Student: This site on a Gordonia soli helicase mixes hydrophobic side chains, charged groups and exposed backbone across a helix, a loop and a strand. How does a nanobody cover the greasy parts while satisfying the polar ones?

The target is: MRELEARATEAALAGKRVAWFAPTLEIAARSLDEILDHLRASQVVRIRRSTSPRVEVIGGGSIAFASTRNPDAERGRSYDVACIDRADLIDEGRKRSIRFTVMAGEVHERRVAA

The starting nanobody is: QVQLVESGGGLVQAGDSLRLSCAASGRTDIISHIAWFRQAPGKEREFVAAINWSDGSTYYADSVRGRFTISKDNAKNTVNLRMNSLKSEDTAIYYCAASIGEGPDDLEDDDEYYYWGQGTQVTVSS

Backbone model:
């Protein structure tokens, strides 16, 4: 499992609310699927289909998946951790907007590999 | 992840029977329910039937109760929908879908199902 996915998974299993941003929901879905492939069945509480899917795990934690194109869809929601996939494809103003919008305590980023 | 592939659709006459299959692969251990939904042209997708993956409990929409039977073949990770006494109003694209984890709060709500197949066409001529 890739490092950013592992970090999001560990935080969620520790009971934290995680927000995951990617350039598109299709890209975010790949990370969602990778995370699911490494969870035991007993660790998964629910996943619902929506415009912003969310994986709920045992212990009250969760990972919410959203596009960087519409970060304001998560505005007003409280998160402990934010993960930004392909952060080098996002200008600094939009990244700052994400941080203010999700009100996360920690922010972790990943770049597209060279 | 979970992949779902439907098969068995086709053109039949009213009164005929047809069997649809939904083959599940990947992380099938996280599936709570498999459901069939259908969508006719110009209509919203509607619930048809569901089966609890672990205990085999079955659920049916009123419009199909007594005519359709959902079942699971554990050896093949396949869910079947046997459709008897088909009517022209059964014409639709049929989709299988999987809910994940503890199971849906509302079995008939398509938002409860995260993984979906591509669909298979059923056409019932009068």
């Amino acid at each position: 499992m890739r490092e950013l996915e592992a970090r999001a998974t560990e935080a969620a299993l520790a009971g934290k609310r995680v927000a995951w941003f990617a350039p598109t929901l299709e890209i975010a879905a790949r990370s969602l699927d990778e995370i699911l492939d490494h969870l035991r069945a007993s660790q998964v509480v629910r996943i619902r289909r929506s415009t912003s899917p969310r994986v709920e795990v045992i212990g009250g934690g969760s990972i919410a998946f959203a596009s960087t194109r519409n970060p304001d869809a998560e505005r007003g929601r409280s998160y402990d951790v934010a993960c930004i996939d392909r952060a080098d494809l996002i200008d600094e103003g939009r990244k700052r907007s994400i941080r203010f919008t999700v009100m996360a305590g920690e922010v972790h980023e990943r770049r597209v590999a060279a | 992840q979970v992949q779902l592939v439907e098969s068995g659709g086709g053109l039949v006459q009213a009164g005929d029977s047809l069997r649809l299959s939904c083959a599940a692969s990947g992380r099938t251990d996280i599936i709570s329910h498999i459901a069939w939904f259908r969508q006719a042209p110009g209509k919203e997708r509607e619930f048809v039937a569901a089966i609890n993956w672990s205990d085999g409990s079955t659920y049916y929409a009123d419009s199909v109760r007594g005519r359709f039977t959902i079942s699971k073949d554990n050896a093949k990770n396949t869910v079947n929908l046997r459709m008897n006494s088909l009517k022209s109003e059964d014409t639709a694209i049929y989709y299988c879908a999987a809910s994940i984890g503890e199971g849906p709060d509302d079995l008939e709500d398509d938002d409860e199902y995260y993984y979906w197949g591509q669909g298979t066409q059923v056409t019932v001529s009068s």

Tutor: We can compare each variant with the parent sequence, meaning the best design so far. All structures and outcomes here are computed predictions, not measurements. Numbering runs sequentially along each chain, without an antibody scheme, and every substitution is in the binder.

Student: In CDR3, D111 makes a backbone-to-backbone hydrogen bond with target R49. Evaluate D111R: better binder, worse binder, or equivalent?

Tutor: A far worse binder, by prediction, with no reliable placement on the target. Arginine has the same backbone groups, so the trouble may be its positive charge beside an arginine-rich stretch of the target.

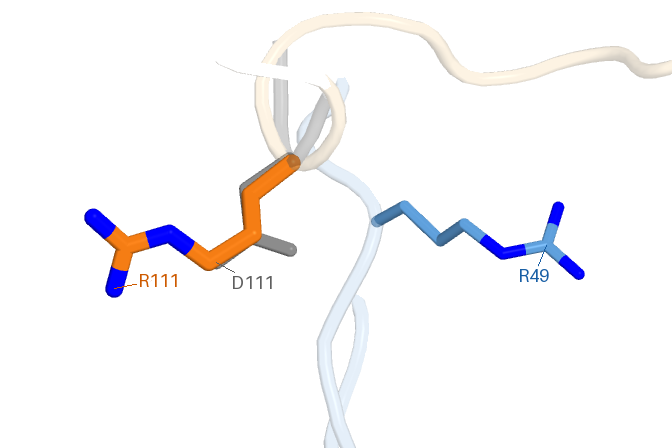
D111R is laid onto the parent's pose near target R49, with the old side chain gray, the new one orange and the target blue. Only one of the repeated predictions is pictured each time, with dashes for its possible hydrogen bonds; some don't hold up in repeat predictions, and the text doesn't count them.

Student: G101, also in CDR3, only grazes target V44 and V45. Which direction does binding move with G101K?

Tutor: Downward in the prediction, and the pose becomes uncertain. Lysine may not fit so near the strand, or the loop may need glycine's flexibility.

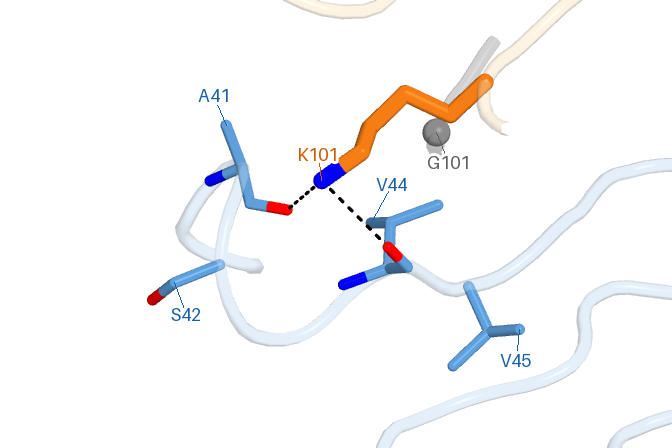
G101K is shown with target A41, S42, V44 and V45.

Student: D29 in CDR1 just brushes target A41. How does D29F bind compared with the parent sequence?

Tutor: It is predicted to bind far more weakly, with no dependable pose. So light a contact doesn't explain that; perhaps aspartate helps shape CDR1.

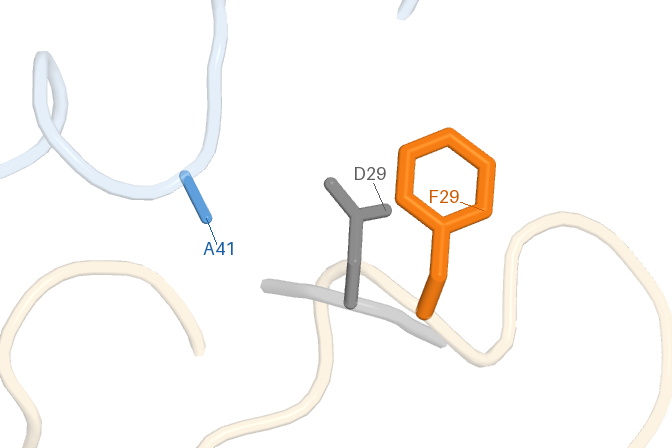
D29F is shown beside target A41.

Student: R27 in CDR1 hydrogen-bonds to the backbone of target L36, D37 and L39. Is R27W better, worse, or equivalent?

Tutor: Far worse, as modelled, and no convincing complex emerges. Arginine probably caps the end of the helix by donating hydrogen bonds to its exposed carbonyls, which tryptophan's lone ring NH cannot match.

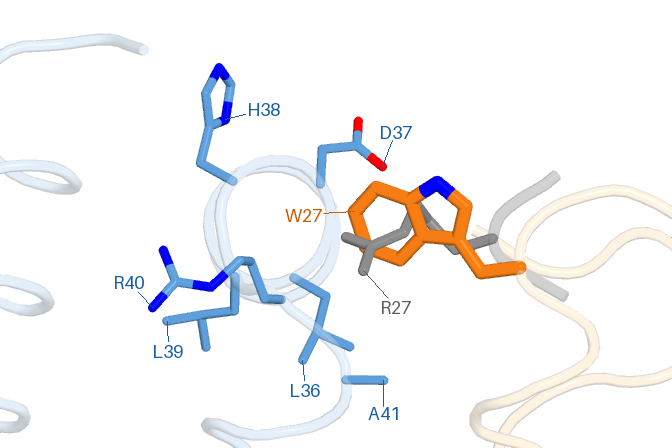
R27W is shown with target residues L36 through A41.

Student: Y113 in CDR3 has only marginal contact with target R49. Which way does binding move with Y113T?

Tutor: Steeply downward in the prediction, leaving the pose unresolved. Its target contact doesn't account for this, but the ring might support the binder's own loop.

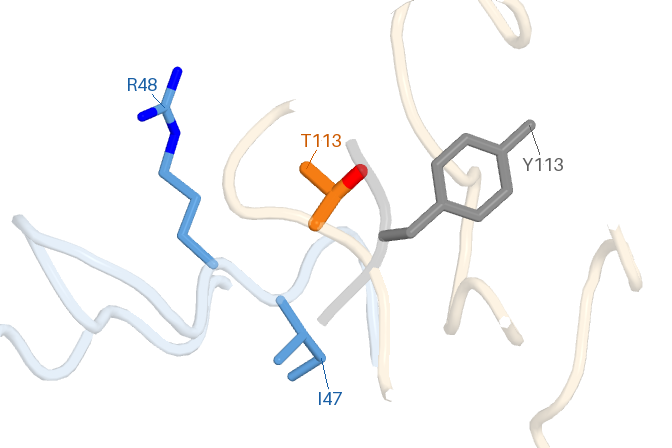
Y113T is shown with target I47 and R48.

Student: Return to R27 and its bonds to the target backbone. How does R27V compare with the parent sequence?

Tutor: It is expected to bind far more weakly, again without a trustworthy pose. Valine's short side chain donates no hydrogen bonds, so it presumably leaves the helix end uncapped.

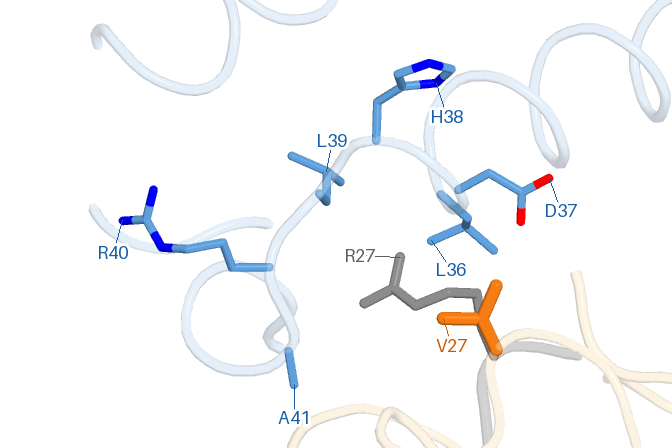
R27V is laid onto the parent's pose beside target residues L36 through A41.

Student: E112 in CDR3 forms a salt bridge with target R48. Evaluate E112H.

Tutor: About equivalent in predicted binding, so the parent sequence keeps E112. Histidine hydrogen-bonds to R48 and rests against it, while binder D111 gains packing and a hydrogen bond with target S50. These may offset the lost salt bridge.

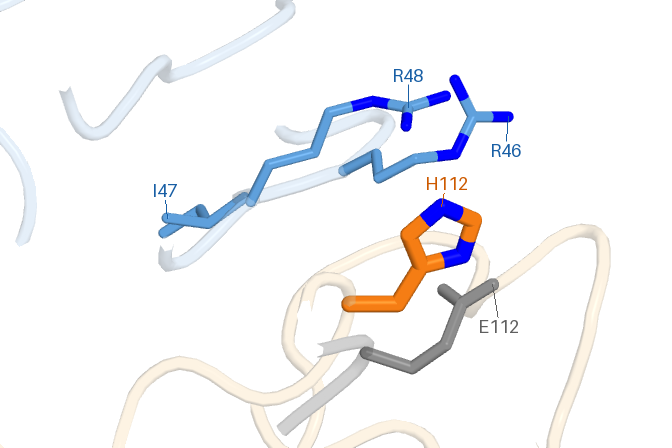
E112H is shown with target R46, I47 and R48.

Student: E102 in CDR3 lies against target V45, and their backbones share a hydrogen bond. Where does binding go with E102L?

Tutor: Upward, by prediction, and E102L joins the parent sequence. Leucine keeps both interactions, although binder I30 and Y115 lose their packing against target L36. A nonpolar side chain plausibly suits valine better than a carboxylate, which is costly to draw out of water.

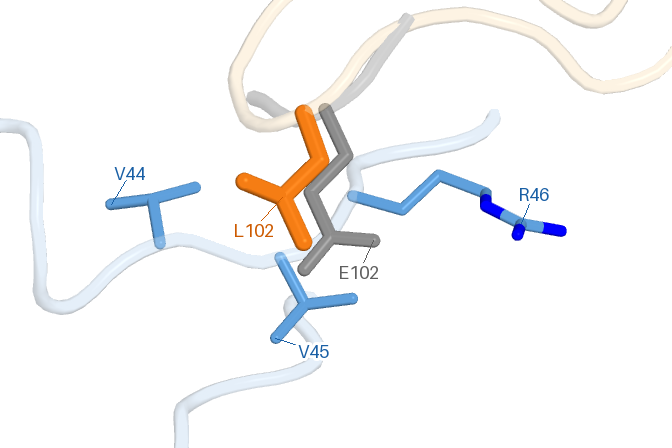
E102L is shown with target V44, V45 and R46.

Student: With L102 in place, R27 still bonds to the target's helix end. How does R27W bind on this background?

Tutor: Far more weakly than the parent sequence, the prediction says, and with no settled pose. The gain in CDR3 apparently cannot replace arginine's hydrogen bonds.

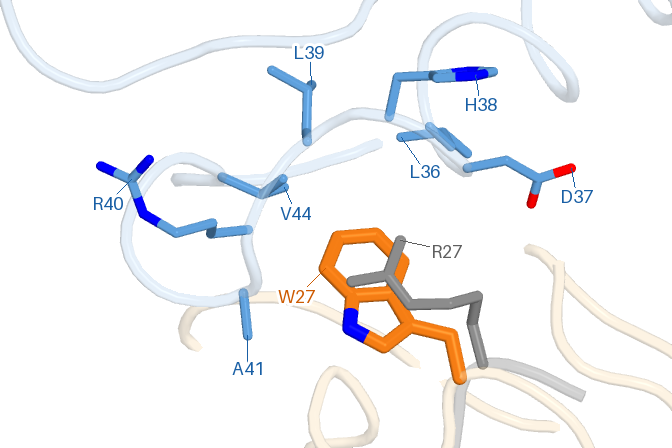
R27W is shown with target residues L36 through A41 and V44.

Student: G103 in CDR3 skims target V45 and R46. Is G103A a better binder, a worse one, or equivalent?

Tutor: A better one, as computed, and it is carried forward. Alanine makes only glancing contact with R46, so the contacts offer little explanation. Its methyl group may restrict the loop to shapes that suit the strand.

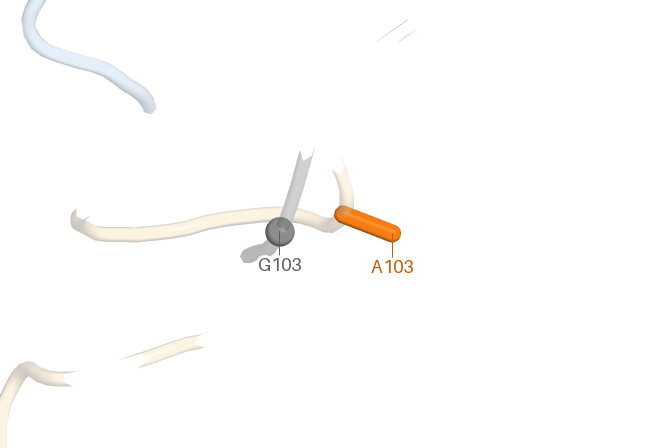
G103A is shown with no target residue close enough to draw.

Student: Its neighbour P104 has no consistent contact with the target. Which direction does binding move with P104V?

Tutor: Upward in the prediction, so the parent sequence now carries E102L/G103A/P104V. Valine makes no lasting contact either, but new backbone hydrogen bonds join binder L102 to target V44 and binder A103 to target V45. Binder D109 replaces D105 in a salt bridge with target R48. Meanwhile L102 stops packing against V45, and binder Q1 loses a hydrogen bond to target D37 while keeping its backbone one. Removing proline's ring may free the loop to pair more fully with the strand.

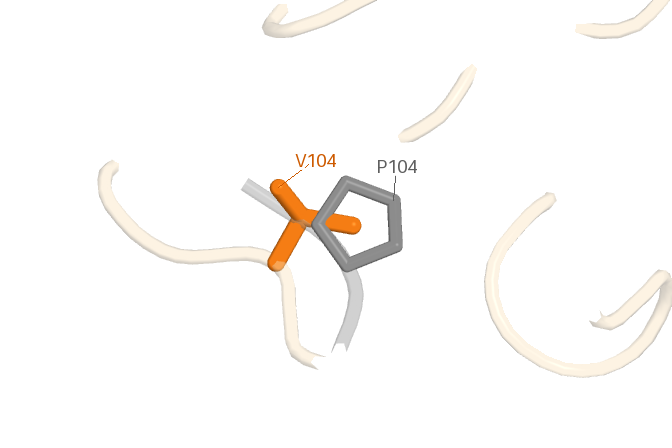
P104V is shown with no target residue near enough to include.

Student: Back in CDR1, D29 still only grazes target A41. Describe how D29K binds.

Tutor: More weakly than the parent sequence, as modelled. Lysine hardly meets A41 either, and binder Q1 and R27 lose hydrogen bonds to target D37. Target R48 also switches from binder D109 back to D105. Replacing aspartate may disturb how CDR1 presents R27.

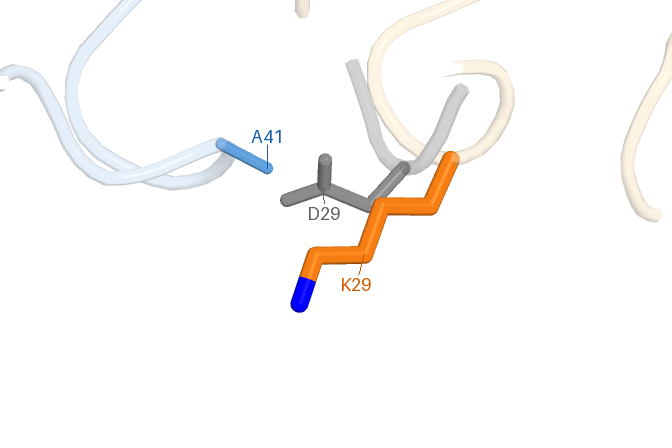
D29K is shown beside target A41.

Student: In the current parent sequence, I30 of CDR1 nestles against target L36 and A41. Evaluate I30F.

Tutor: A worse binder, by prediction. Phenylalanine keeps those partners and also reaches target R40 and V44, while binder D29 settles against A41. However, binder Q1 and R27 lose hydrogen bonds to target D37, and binder Y115 comes off L36. The larger ring may wedge its neighbours away, so touching more residues need not help.

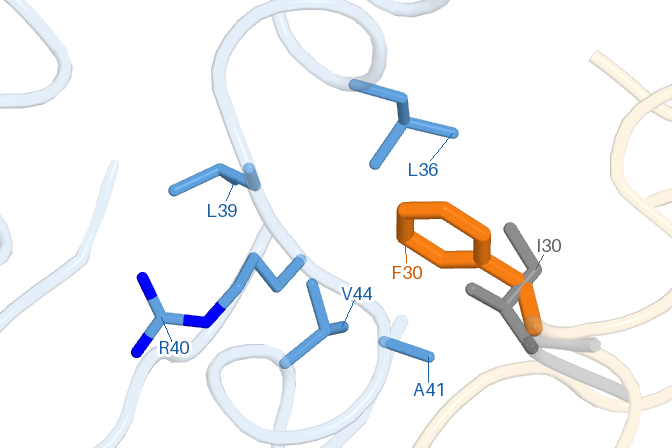
I30F is shown with target L36, L39, R40, A41 and V44.

Student: Y113 scarcely reaches target R49. Which way does binding move with Y113Q?

Tutor: Sharply downward, as computed. Glutamine has no persistent target contact. Binder E112 gains contacts along target R48 to S50, but binder Q1 and R27 lose bonds to target D37, and binder I30 leaves target L36. Together with Y113T, this suggests that the aromatic ring helps hold the binding surface in shape.

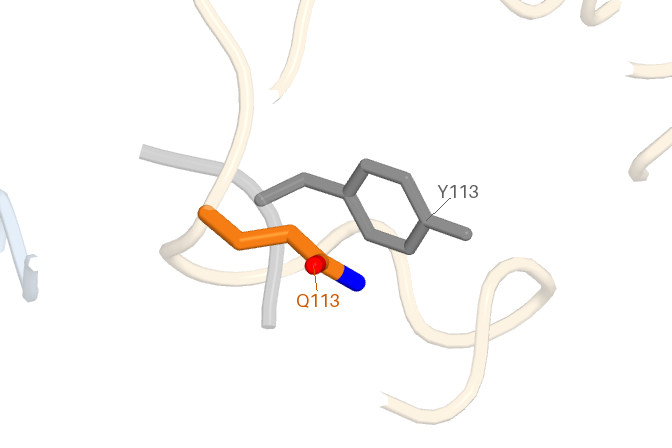
Y113Q is shown with no target residue within drawing range.

Student: Y114 in CDR3 sits against target L32, I47, R49 and P53, with a backbone hydrogen bond to R49. How does Y114L compare with the parent sequence?

Tutor: It is predicted to bind far more weakly. Leucine still touches I47 and R49 but gives up L32, P53 and the hydrogen bond. The Q1, R27 and I30 contacts lost with Y113Q disappear here too. Hydrophobicity alone seems insufficient, and this patch probably needs tyrosine's reach and broad face.

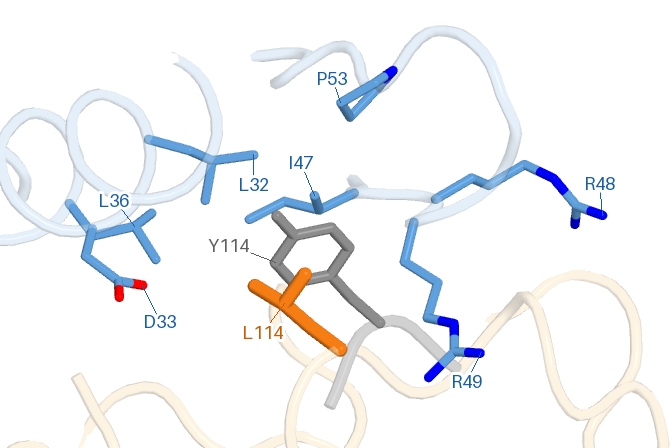
Y114L is shown with target L32, D33, L36, I47, R48, R49 and P53.

Student: Consider I30 again, resting on target L36 and A41. Is I30R better, worse, or equivalent?

Tutor: Worse in predicted binding. R30 lies against L36 and hydrogen-bonds to the backbone of target L36 and L39, and CDR3 gains some packing. But binder R27 loses its bonds to target L36 and D37, and binder Q1 loses its bond to D37. The arginines may compete for the same helix end; like phenylalanine, a larger residue here seems to displace R27.

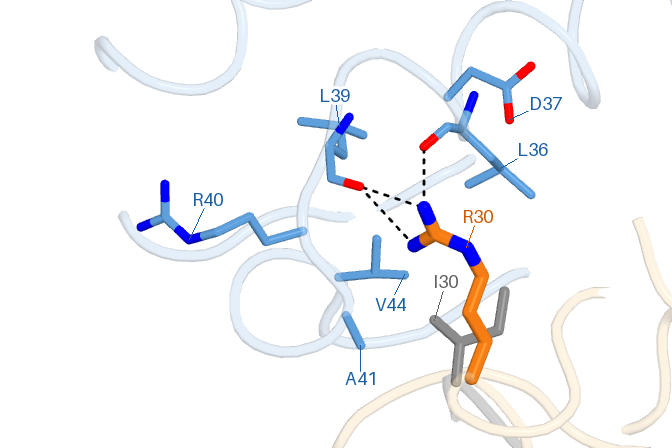
I30R is shown with target L36, D37, L39, R40, A41 and V44.

Student: Given D29's faint contact with target A41, where does binding go with D29R?

Tutor: Downward, the prediction says. Arginine merely brushes A41. Binder L102 regains packing against target V45, but hydrogen bonds disappear between binder R27 and target D37 and between binder Y115 and target D33. Neutral phenylalanine also fares badly here, so losing aspartate is a likelier common cause than adding positive charge.

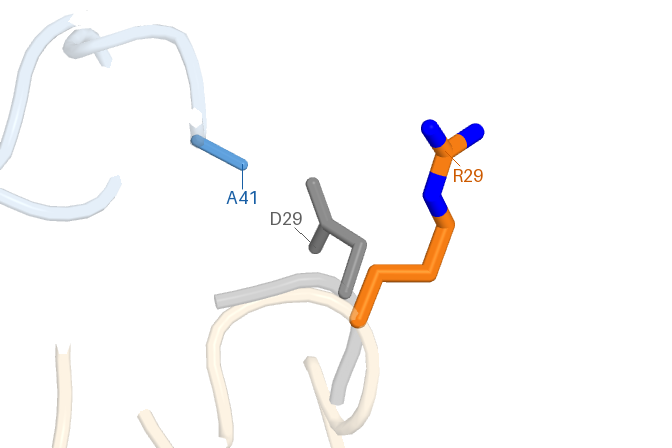
D29R is shown beside target A41.

Student: Which design ranks highest overall?

Tutor: The E102L/G103A/P104V variant, which is predicted to bind far better than the start and has a confidently modelled interface.

Its sequence is: QVQLVESGGGLVQAGDSLRLSCAASGRTDIISHIAWFRQAPGKEREFVAAINWSDGSTYYADSVRGRFTISKDNAKNTVNLRMNSLKSEDTAIYYCAASIGLAVDDLEDDDEYYYWGQGTQVTVSS

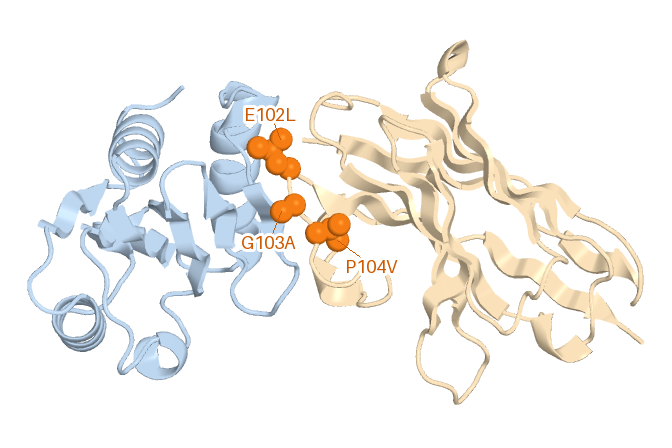
The whole final complex shows the target in pale blue and the binder in pale orange, with the E102L/G103A/P104V side chains as orange spheres.

Student: So what does this target want from a binder?

Tutor: At the target's helix end, the predictions favor arginine at binder position 27 to bond with the backbone, beside a compact hydrophobic residue, I30. They favor tyrosine at 114 to span target L32, I47, R49 and P53. Binder Q1, I100, Y115 and W116 add surrounding contacts, though no variant tests them.

Along the target's strand, they favor backbone pairing, with binder G101 retained and followed by nonpolar L102, A103 and V104. The binder's acidic D105, D109 and E112 meet target R46 and R48, and histidine serves about as well at 112.

They disfavor a positive side chain at binder position 101 or 111, a larger one at 30, and the loss of R27 or the Y114 ring. They also favor keeping D29 and Y113, which hardly touch the target yet cost predicted binding with every replacement tried.